Student: The target is a carrier domain-containing protein from Chloroflexota: MDKQQIVDKVVQTVAEIQEASGRSAVGIGLSTRPVGGLEDFDSLNGVEATVMLSESLGVNIPEDCNPFISKDGKRALSVGEIADTISTYIGSEALVR

The starting nanobody is: QVQLAESGGGLVQAGGSLRLSCAASGRTSILKAMGWFRQAPGKERDFVAGIFIKQGWRYYADSVKGRFTITRDNYKNTLYLQMDSLKPEDTAVYYCKGIENYLFGSPRGAVWGQGTLVTVSS

In silico complex, binder last:
């Protein structure tokens, strides 16, 4: 699975959350920072998206990892940065178990 | 629908402990996830901790890791936040949030409690 496929899954997942919540899903791309950048998308929605991505991609993202937020919690990550983070877990499926 | 009610806030000295509760009522079977947020005076509402009900996965903000523990009693539909080693910077109104499962044909909602005040004196 290449980075573009991961990017597409991130966009699809974030869009699904917005649509299911009655919110706009238009214009989500590589530079979008979903937490704080999309209508009412907060850190708990970031965790929700992470769970959905783990299931849809068949990867084990660590329970304490939220790839939507920087480790210190001060900066929201872009779709591109989220995809980069997720890419590290696809190559290391057993890393956190 | 779902209603959330927080309790357990109060005044505590630094280094002390408090346990917050968030009782969920109504159609609680539709809850997918629950979490705690906090808002200090003049600041934005910040994520504290979250739990996914079916999976049992728990997430924490770095600022509270090792000090706070989120748990849920599925039988009572009550979310807890055990707060240990409290610091003055933990002073805030703490809010419980629930995320509902998508219901076919209807937008799901996010649901919030009313908040409970925690004051940590130095």
């Amino acid at each position: 699975m290449d980075k573009q496929q991961i990017v597409d899954k991130v966009v699809q997942t974030v869009a699904e959350i917005q649509e299911a919540s009655g919110r706009s899903a238009v214009g989500i791309g590589l530079s979008t920072r979903p937490v704080g950048g999309l209508e009412d998308f907060d850190s708990l929605n970031g965790v929700e998206a992470t769970v959905m991505l783990s299931e849809s991609l068949g990867v084990n993202i660590p329970e304490d990892c939220n790839p939507f937020i920087s480790k210190d919690g001060k900066r929201a990550l872009s779709v591109g940065e989220i995809a980069d983070t997720i890419s590290t877990y696809i190559g290391s499926e057993a890393l956190v178990r | 629908q779902v209603q959330l009610a927080e309790s357990g806030g109060g005044l505590v000295q630094a280094g002390g402990s408090l346990r917050l509760s968030c009782a969920a009522s109504g159609r609680t079977s539709i809850l997918k996830a629950m979490g705690w947020f906090r808002q200090a005076p003049g600041k934005e509402r910040d994520f504290v901790a979250g739990i996914f009900i079916k999976q049992g996965w728990r997430y924490y903000a770095d600022s509270v890791k090792g000090r706070f523990t989120i748990t849920r009693d599925n039988y009572k539909n009550t979310l807890y936040l055990q707060m240990d080693s409290l610091k003055p910077e933990d002073t805030a109104v703490y809010y419980c949030k629930g995320i509902e499962n998508y219901l076919f044909g209807s937008p799901r909602g996010a649901v919030w409690g009313q908040g409970t005040l925690v004051t940590v004196s130095s």

Where do they meet?

Tutor: Mainly along the target's helix from Ser43 to Glu55, where greasy Leu44, Val47 and Val51 lie among acids. The binder's CDR2 loop covers Val47 and Val51, its Lys32 and Arg108 pair with target Glu48, and its Lys97 with Asp42. CDR3 also reaches the target's Ala20 to Gly22. Numbering is sequential along each chain, not an antibody scheme. All structures and binding effects here are model predictions, and experiments might disagree.

Student: The first step changes the binder's tyrosine 59 to tryptophan and proline 107 to leucine. Tyr59 rests on target Val47, Glu63 and Cys65, and Pro107 on Ser21 and Gly22.

Tutor: The pair is predicted to destabilize the complex, and no reliable pose emerges. Added bulk or lost proline rigidity could be responsible.

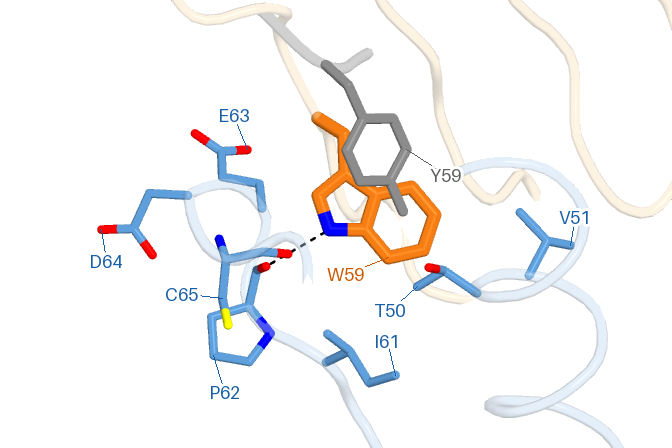
Tyrosine 59 to tryptophan near target Glu63 and Cys65, with the old side chain gray, the new one orange and target residues blue. Dashes in these pictures mark polar contacts in a single prediction; only those that persist from model to model count as bonds in the text.

Student: What about phenylalanine 52 to arginine with serine 106 to tryptophan? Phe52 covers target Val47, Glu48 and Val51; Ser106 grazes Ala20.

Tutor: Binding is predicted to be much weaker, with the placement uncertain. Arginine may be a poor cover for the valines, though the tryptophan could also interfere.

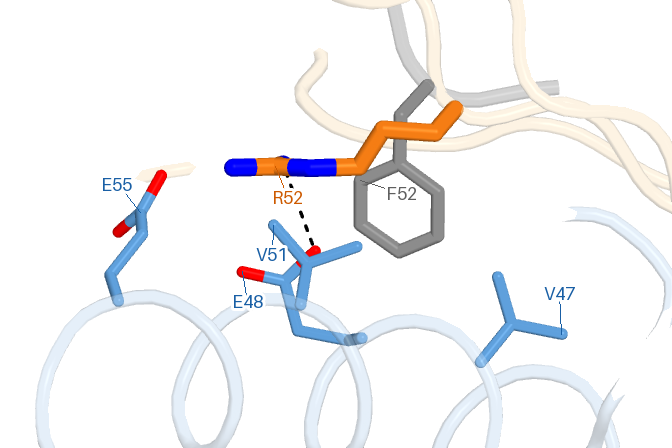
Phenylalanine 52 to arginine, with target Val47, Glu48 and Val51.

Student: Suppose we change that phenylalanine 52 to tyrosine, and glutamine 55 to arginine. Gln55 hydrogen-bonds to the target's Glu55.

Tutor: This is predicted to stabilize the complex and becomes the best design so far. Tyr52 lies on target Glu48 and Val51, Arg55 forms a salt bridge with Glu55, and binder Ala33 now meets Leu44. Keeping a ring while adding a complementary charge plausibly helps.

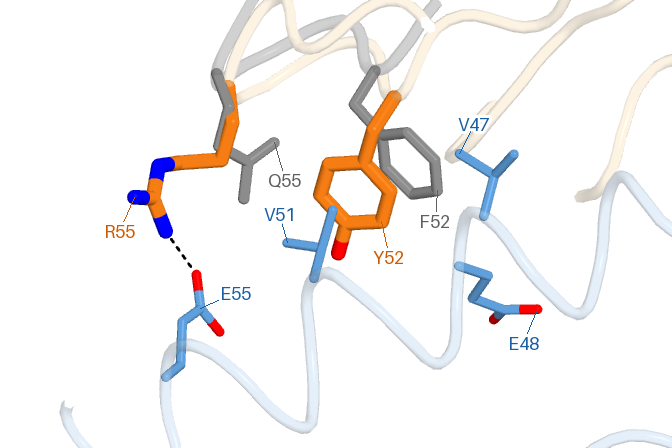
Phenylalanine 52 to tyrosine and glutamine 55 to arginine, with target Glu48, Val51 and Glu55.

Student: From there, glycine 50 to tryptophan and arginine 55 to tyrosine? Gly50 just brushes target Leu44, and Arg55 holds that salt bridge.

Tutor: By the model, it is far less likely to bind and has no trustworthy pose. A glycine's place may be too cramped for tryptophan, but the mutations aren't separated here.

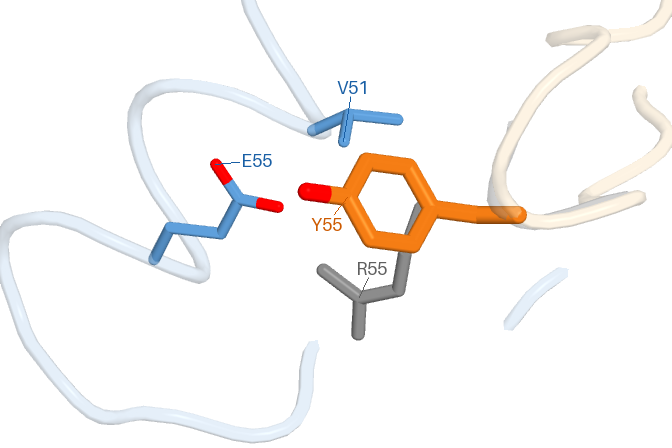
Arginine 55 to tyrosine, overlaid on the earlier pose, with target Val51 and Glu55.

Student: And glycine 35 to glutamate with tyrosine 102 to asparagine? They lightly touch target Leu44 and Ala20, respectively.

Tutor: Predicted binding falls sharply, and the model cannot place the binder confidently. Glutamate would probably put a charge against greasy Leu44, on an already acidic surface.

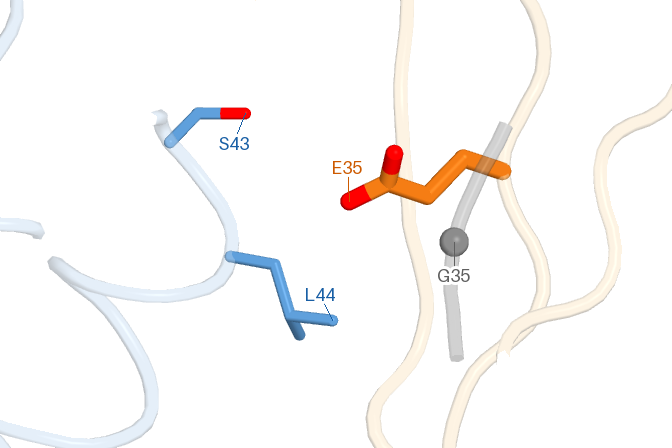
Glycine 35 to glutamate, with target Ser43 and Leu44.

Student: What if we pair arginine 55 to tyrosine, at target Glu55, with tyrosine 102 to phenylalanine, at the edge of Ala20?

Tutor: That is predicted to bind more tightly, so both mutations carry forward. Tyr55 packs against target Val51 and Glu55 and hydrogen-bonds to the latter, which binder Lys54 now pairs with. Phe102 settles on Ala20. The design seems to gain packing while retaining a salt bridge, which points to Trp50 as the earlier problem.

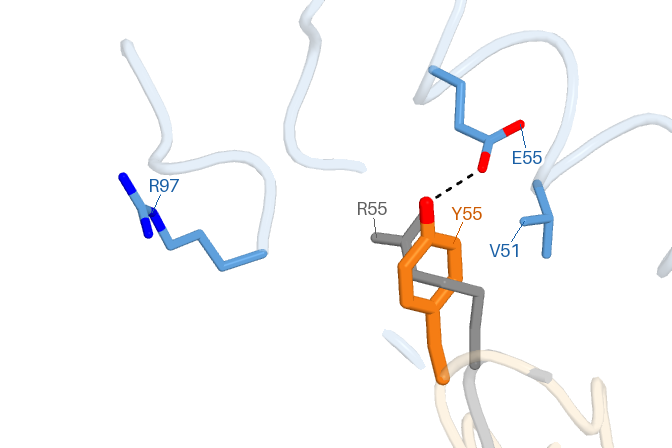
Arginine 55 to tyrosine, with target Val51 and Glu55.

Student: How about lysine 32 to tryptophan and arginine 108 to lysine? Both original residues pair with target Glu48, and Arg108 also hydrogen-bonds to Ser21 and Ala20's backbone.

Tutor: The complex is predicted to be greatly destabilized, leaving no dependable pose. Tryptophan cannot form a salt bridge, and lysine lacks arginine's spread of hydrogen-bond donors, so both links to Glu48 may suffer.

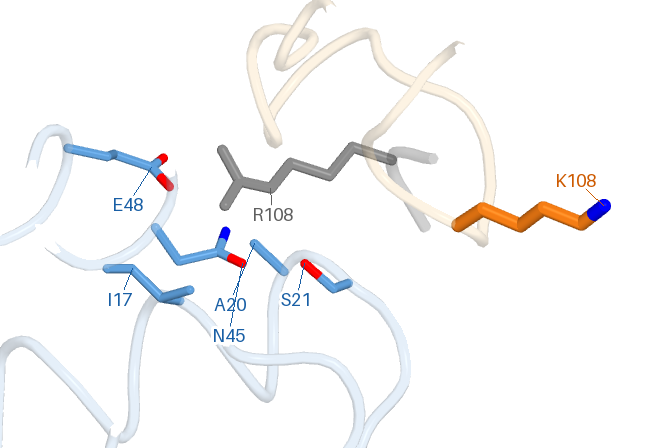
Arginine 108 to lysine, overlaid on the earlier pose, with target Ala20, Ser21 and Glu48.

Student: Then tyrosine 52 to histidine and phenylalanine 102 to tyrosine? Tyr52 sits on target Glu48 and Val51, Phe102 on Ala20.

Tutor: Weaker binding is predicted. Tyr102 still meets Ala20, but His52 keeps only Val51. Binder Trp57 gains target Ser54, while binder Lys54 loses its salt bridge. The smaller ring may cover the helix less well.

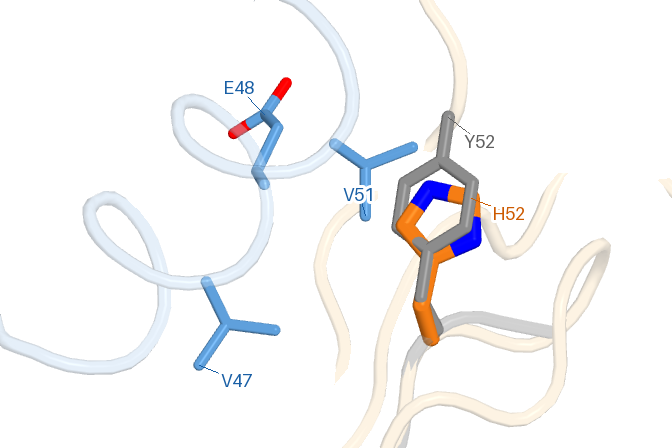
Tyrosine 52 to histidine, with target Val47, Glu48 and Val51.

Student: What happens with alanine 33 to phenylalanine, glycine 35 to tyrosine and lysine 54 to asparagine? Ala33 contacts target Leu44, Gly35 grazes it, and Lys54 pairs with Glu55.

Tutor: The model finds it much less likely to bind and offers no firm pose. Two new rings probably crowd Leu44, and a charge pair is removed too.

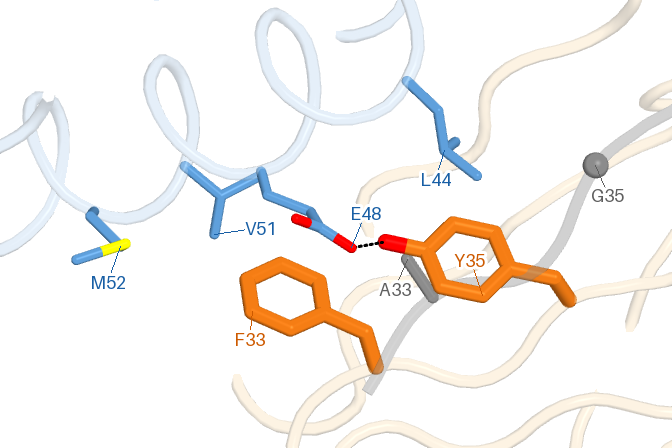
Alanine 33 to phenylalanine and glycine 35 to tyrosine, with target Leu44 and Glu48.

Student: And that same lysine 54 to asparagine, with proline 107 to serine? The proline lies against target Ser21 and Gly22.

Tutor: This is predicted to bind far more weakly. Asn54 has no lasting contact, and Ser107 only skims Ala20 to Gly22. Binder Trp57 picks up target Thr50, Ile61 and Pro62, apparently too little to offset the lost salt bridge and proline packing.

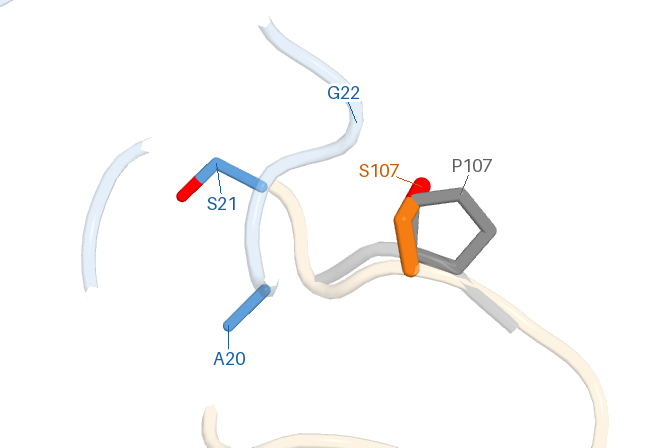
Proline 107 to serine, with target Ala20, Ser21 and Gly22.

Student: Consider glycine 50 to proline, tyrosine 55 to phenylalanine and isoleucine 99 to phenylalanine. Gly50 brushes target Leu44, Tyr55 contacts Val51 and Glu55, and Ile99 touches Leu44 and Asn45.

Tutor: Strong destabilization is predicted, and the pose is unresolved. Proline could distort the strand, Phe55 lacks the hydrogen-bonding hydroxyl, and Phe99 may crowd Leu44.

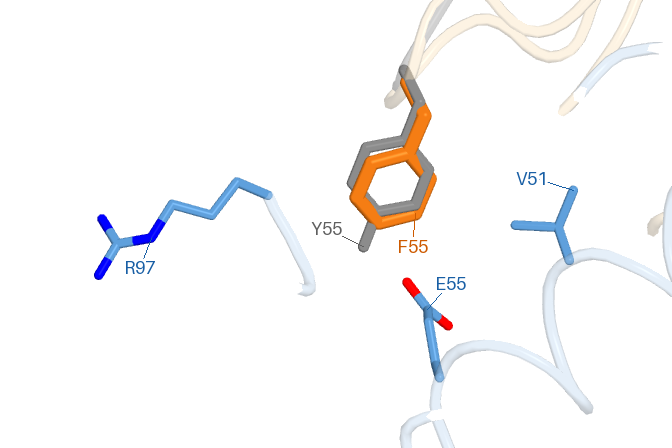
Tyrosine 55 to phenylalanine, overlaid on the earlier pose, with target Val51 and Glu55.

Student: What of tyrosine 55 to asparagine, tryptophan 57 to tyrosine and serine 106 to arginine? Tyr55 has those same contacts, Trp57 rests on target Val51 and Glu63, and Ser106 has no stable partner.

Tutor: Together they are predicted to stabilize the complex, giving a new best design so far. Asn55 hardly reaches Val51 and Arg106 holds nothing steadily, but Tyr57 spans target Val47, Thr50 and Val51 and hydrogen-bonds to Cys65's backbone. Binder Tyr59 leaves Val47, while the framework's Tyr60 and Lys65 engage target Asp64. The slimmer ring may let that edge close, though no mutation is isolated.

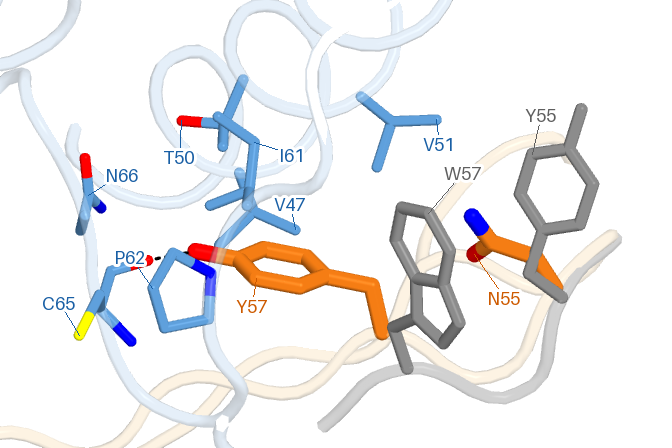
Tryptophan 57 to tyrosine and tyrosine 55 to asparagine, with target Val47, Thr50, Val51 and Cys65.

Student: Now tyrosine 57 to tryptophan, at that site, with isoleucine 99 to threonine, beside target Leu44 and Asn45?

Tutor: It is less likely to bind, by the model. Trp57 spreads onto the target's loop, bonding to the Ile61 and Pro62 backbone, and Thr99 hydrogen-bonds to Glu48. Yet binder Lys32 loses its Glu48 salt bridge, Tyr59 its packing on Cys65, and Arg108 its packing on Ser21. New contacts seem to displace more valuable ones.

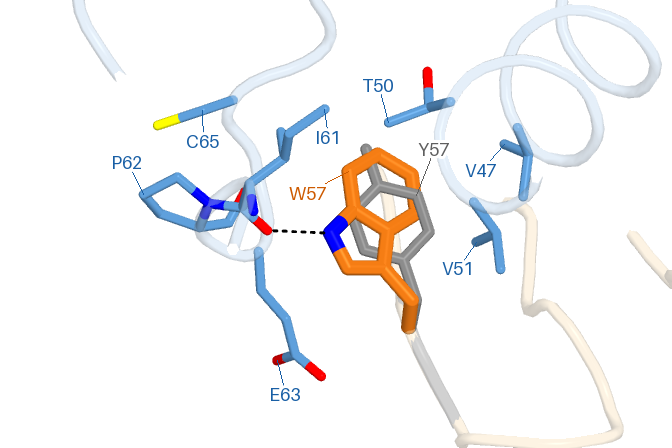
Tyrosine 57 to tryptophan, with target Val51, Ile61, Pro62 and Cys65.

Student: Take tyrosine 52 to arginine and isoleucine 99 to alanine. Tyr52 covers target Glu48 and Val51; Ile99 covers Leu44 and Asn45.

Tutor: The prediction is much weaker binding, without a convincing pose. Both mutations probably strip hydrophobic cover from the helix.

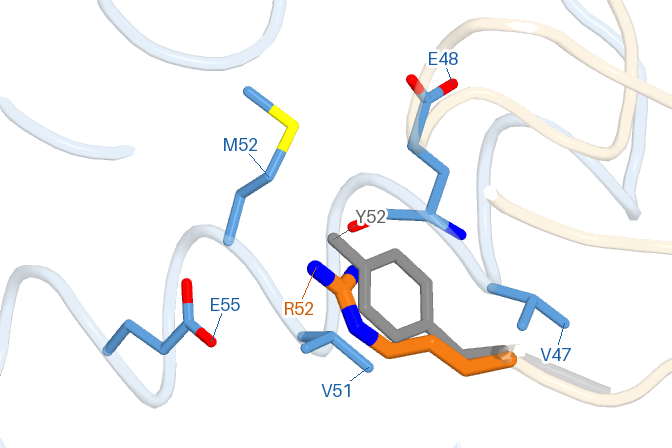
Tyrosine 52 to arginine, overlaid on the earlier pose, with target Glu48 and Val51.

Student: How do tyrosine 52 to phenylalanine and tyrosine 57 to tryptophan fare? Both tyrosines lie on the target's helix, and Tyr57 bonds to Cys65's backbone.

Tutor: They are predicted to destabilize the complex severely. Phe52 keeps Glu48 and Val51, but Trp57 bonds to Ile61's backbone instead. Binder Tyr59 and Lys65 stop packing against target Asp64, and Tyr60 loses its hydrogen bond there. The larger ring may pry that edge away.

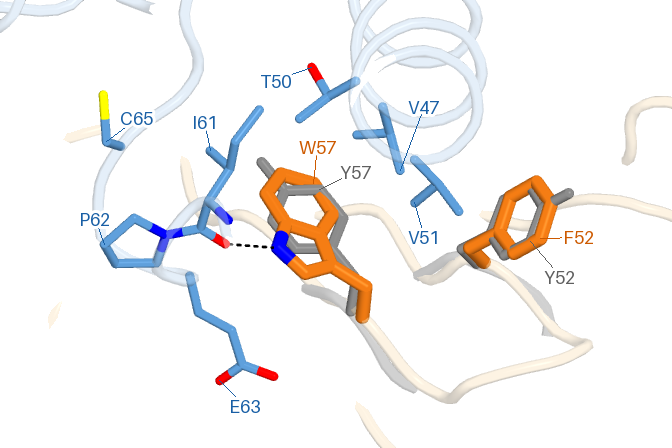
Tyrosine 57 to tryptophan and tyrosine 52 to phenylalanine, with target Val51, Ile61 and Cys65.

Student: And glycine 35 to glutamine with arginine 108 to histidine? Gly35 grazes target Leu44, while Arg108 links Ala20, Ser21 and Glu48.

Tutor: Binding becomes far less likely by the model, and the arrangement is uncertain. Histidine is short and mostly uncharged, a doubtful partner for Glu48, and glutamine may not fit beside Leu44.

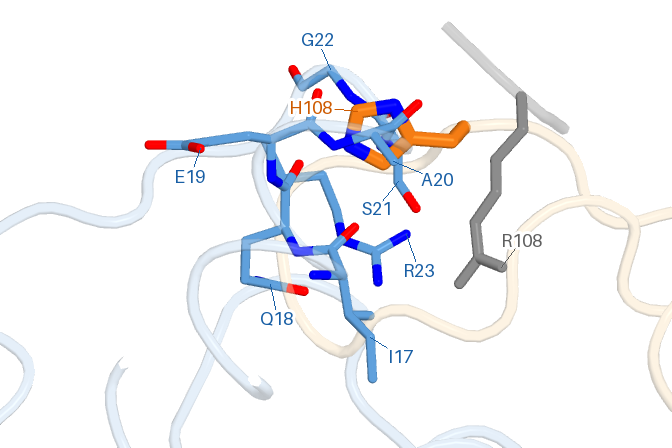
Arginine 108 to histidine, overlaid on the earlier pose, with target Ala20, Ser21 and Gly22.

Student: What about tyrosine 52 to histidine, lysine 54 to arginine and isoleucine 99 to valine? Tyr52 contacts target Glu48 and Val51, Lys54 now scarcely reaches Glu55, and Ile99 meets Leu44 and Asn45.

Tutor: Predicted binding is essentially unchanged, so these aren't kept. His52 retains only Val51 and Val99 only Leu44, while Arg54 forms a salt bridge with Glu55. Binder Lys32, Asn55 and Tyr59 add packing on target Met52, Val51 and Ile69, respectively. Gains and losses may cancel.

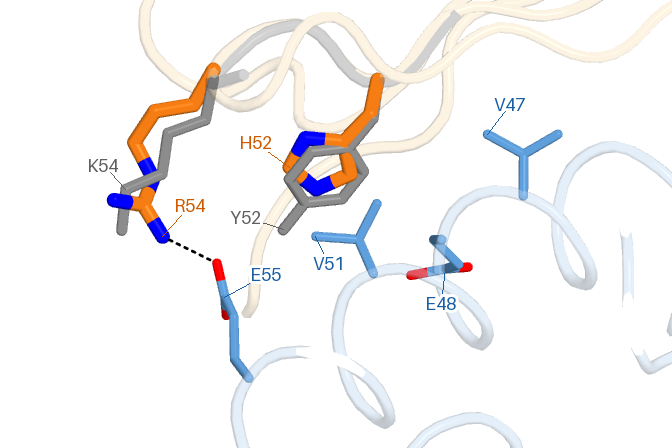
Tyrosine 52 to histidine and lysine 54 to arginine, with target Glu48, Val51 and Glu55.

Student: Which design comes out ahead overall?

Tutor: The one carrying Tyr52, Asn55, Tyr57, Phe102 and Arg106, which has a confident modelled interface and is predicted to bind far more tightly than the start: QVQLAESGGGLVQAGGSLRLSCAASGRTSILKAMGWFRQAPGKERDFVAGIYIKNGYRYYADSVKGRFTITRDNYKNTLYLQMDSLKPEDTAVYYCKGIENFLFGRPRGAVWGQGTLVTVSS

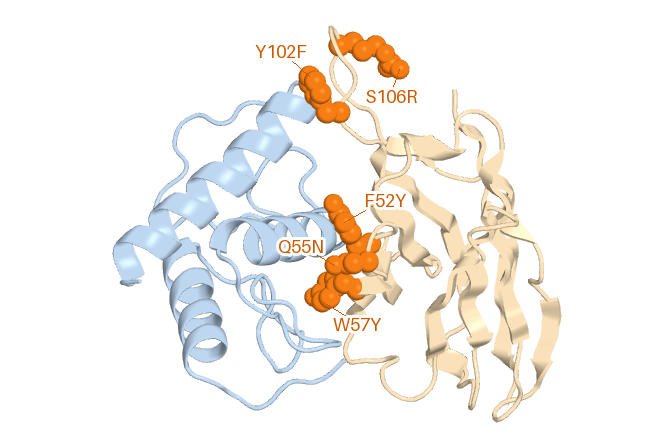
The final complex, with the target pale blue, the binder pale orange and side chains that differ from the start as orange spheres.

Student: So what does this target want from a binder?

Tutor: The predictions favor positive charges facing its acids: binder Lys32 and Arg108 at Glu48, Lys97 at Asp42, Arg58 at Glu63, and Lys65 at Asp64. They favor binder rings over the helix around Val51, particularly Tyr52 and Tyr57, the latter apparently letting Tyr59 and Tyr60 reach the target's Asp64 loop. Target Leu44 suits a hydrophobic surround of binder Ala33, Phe37 and Ile99, while Pro107 and Arg108 hold the Ala20 to Gly22 turn. Binder position 55 accepts varied side chains.

The predictions argue against enlarging the binder's Gly35 or Gly50, putting arginine at 52, restoring tryptophan at 57, or replacing Lys32, Pro107 or Arg108. Since every mutation comes with others, each preference is an inference.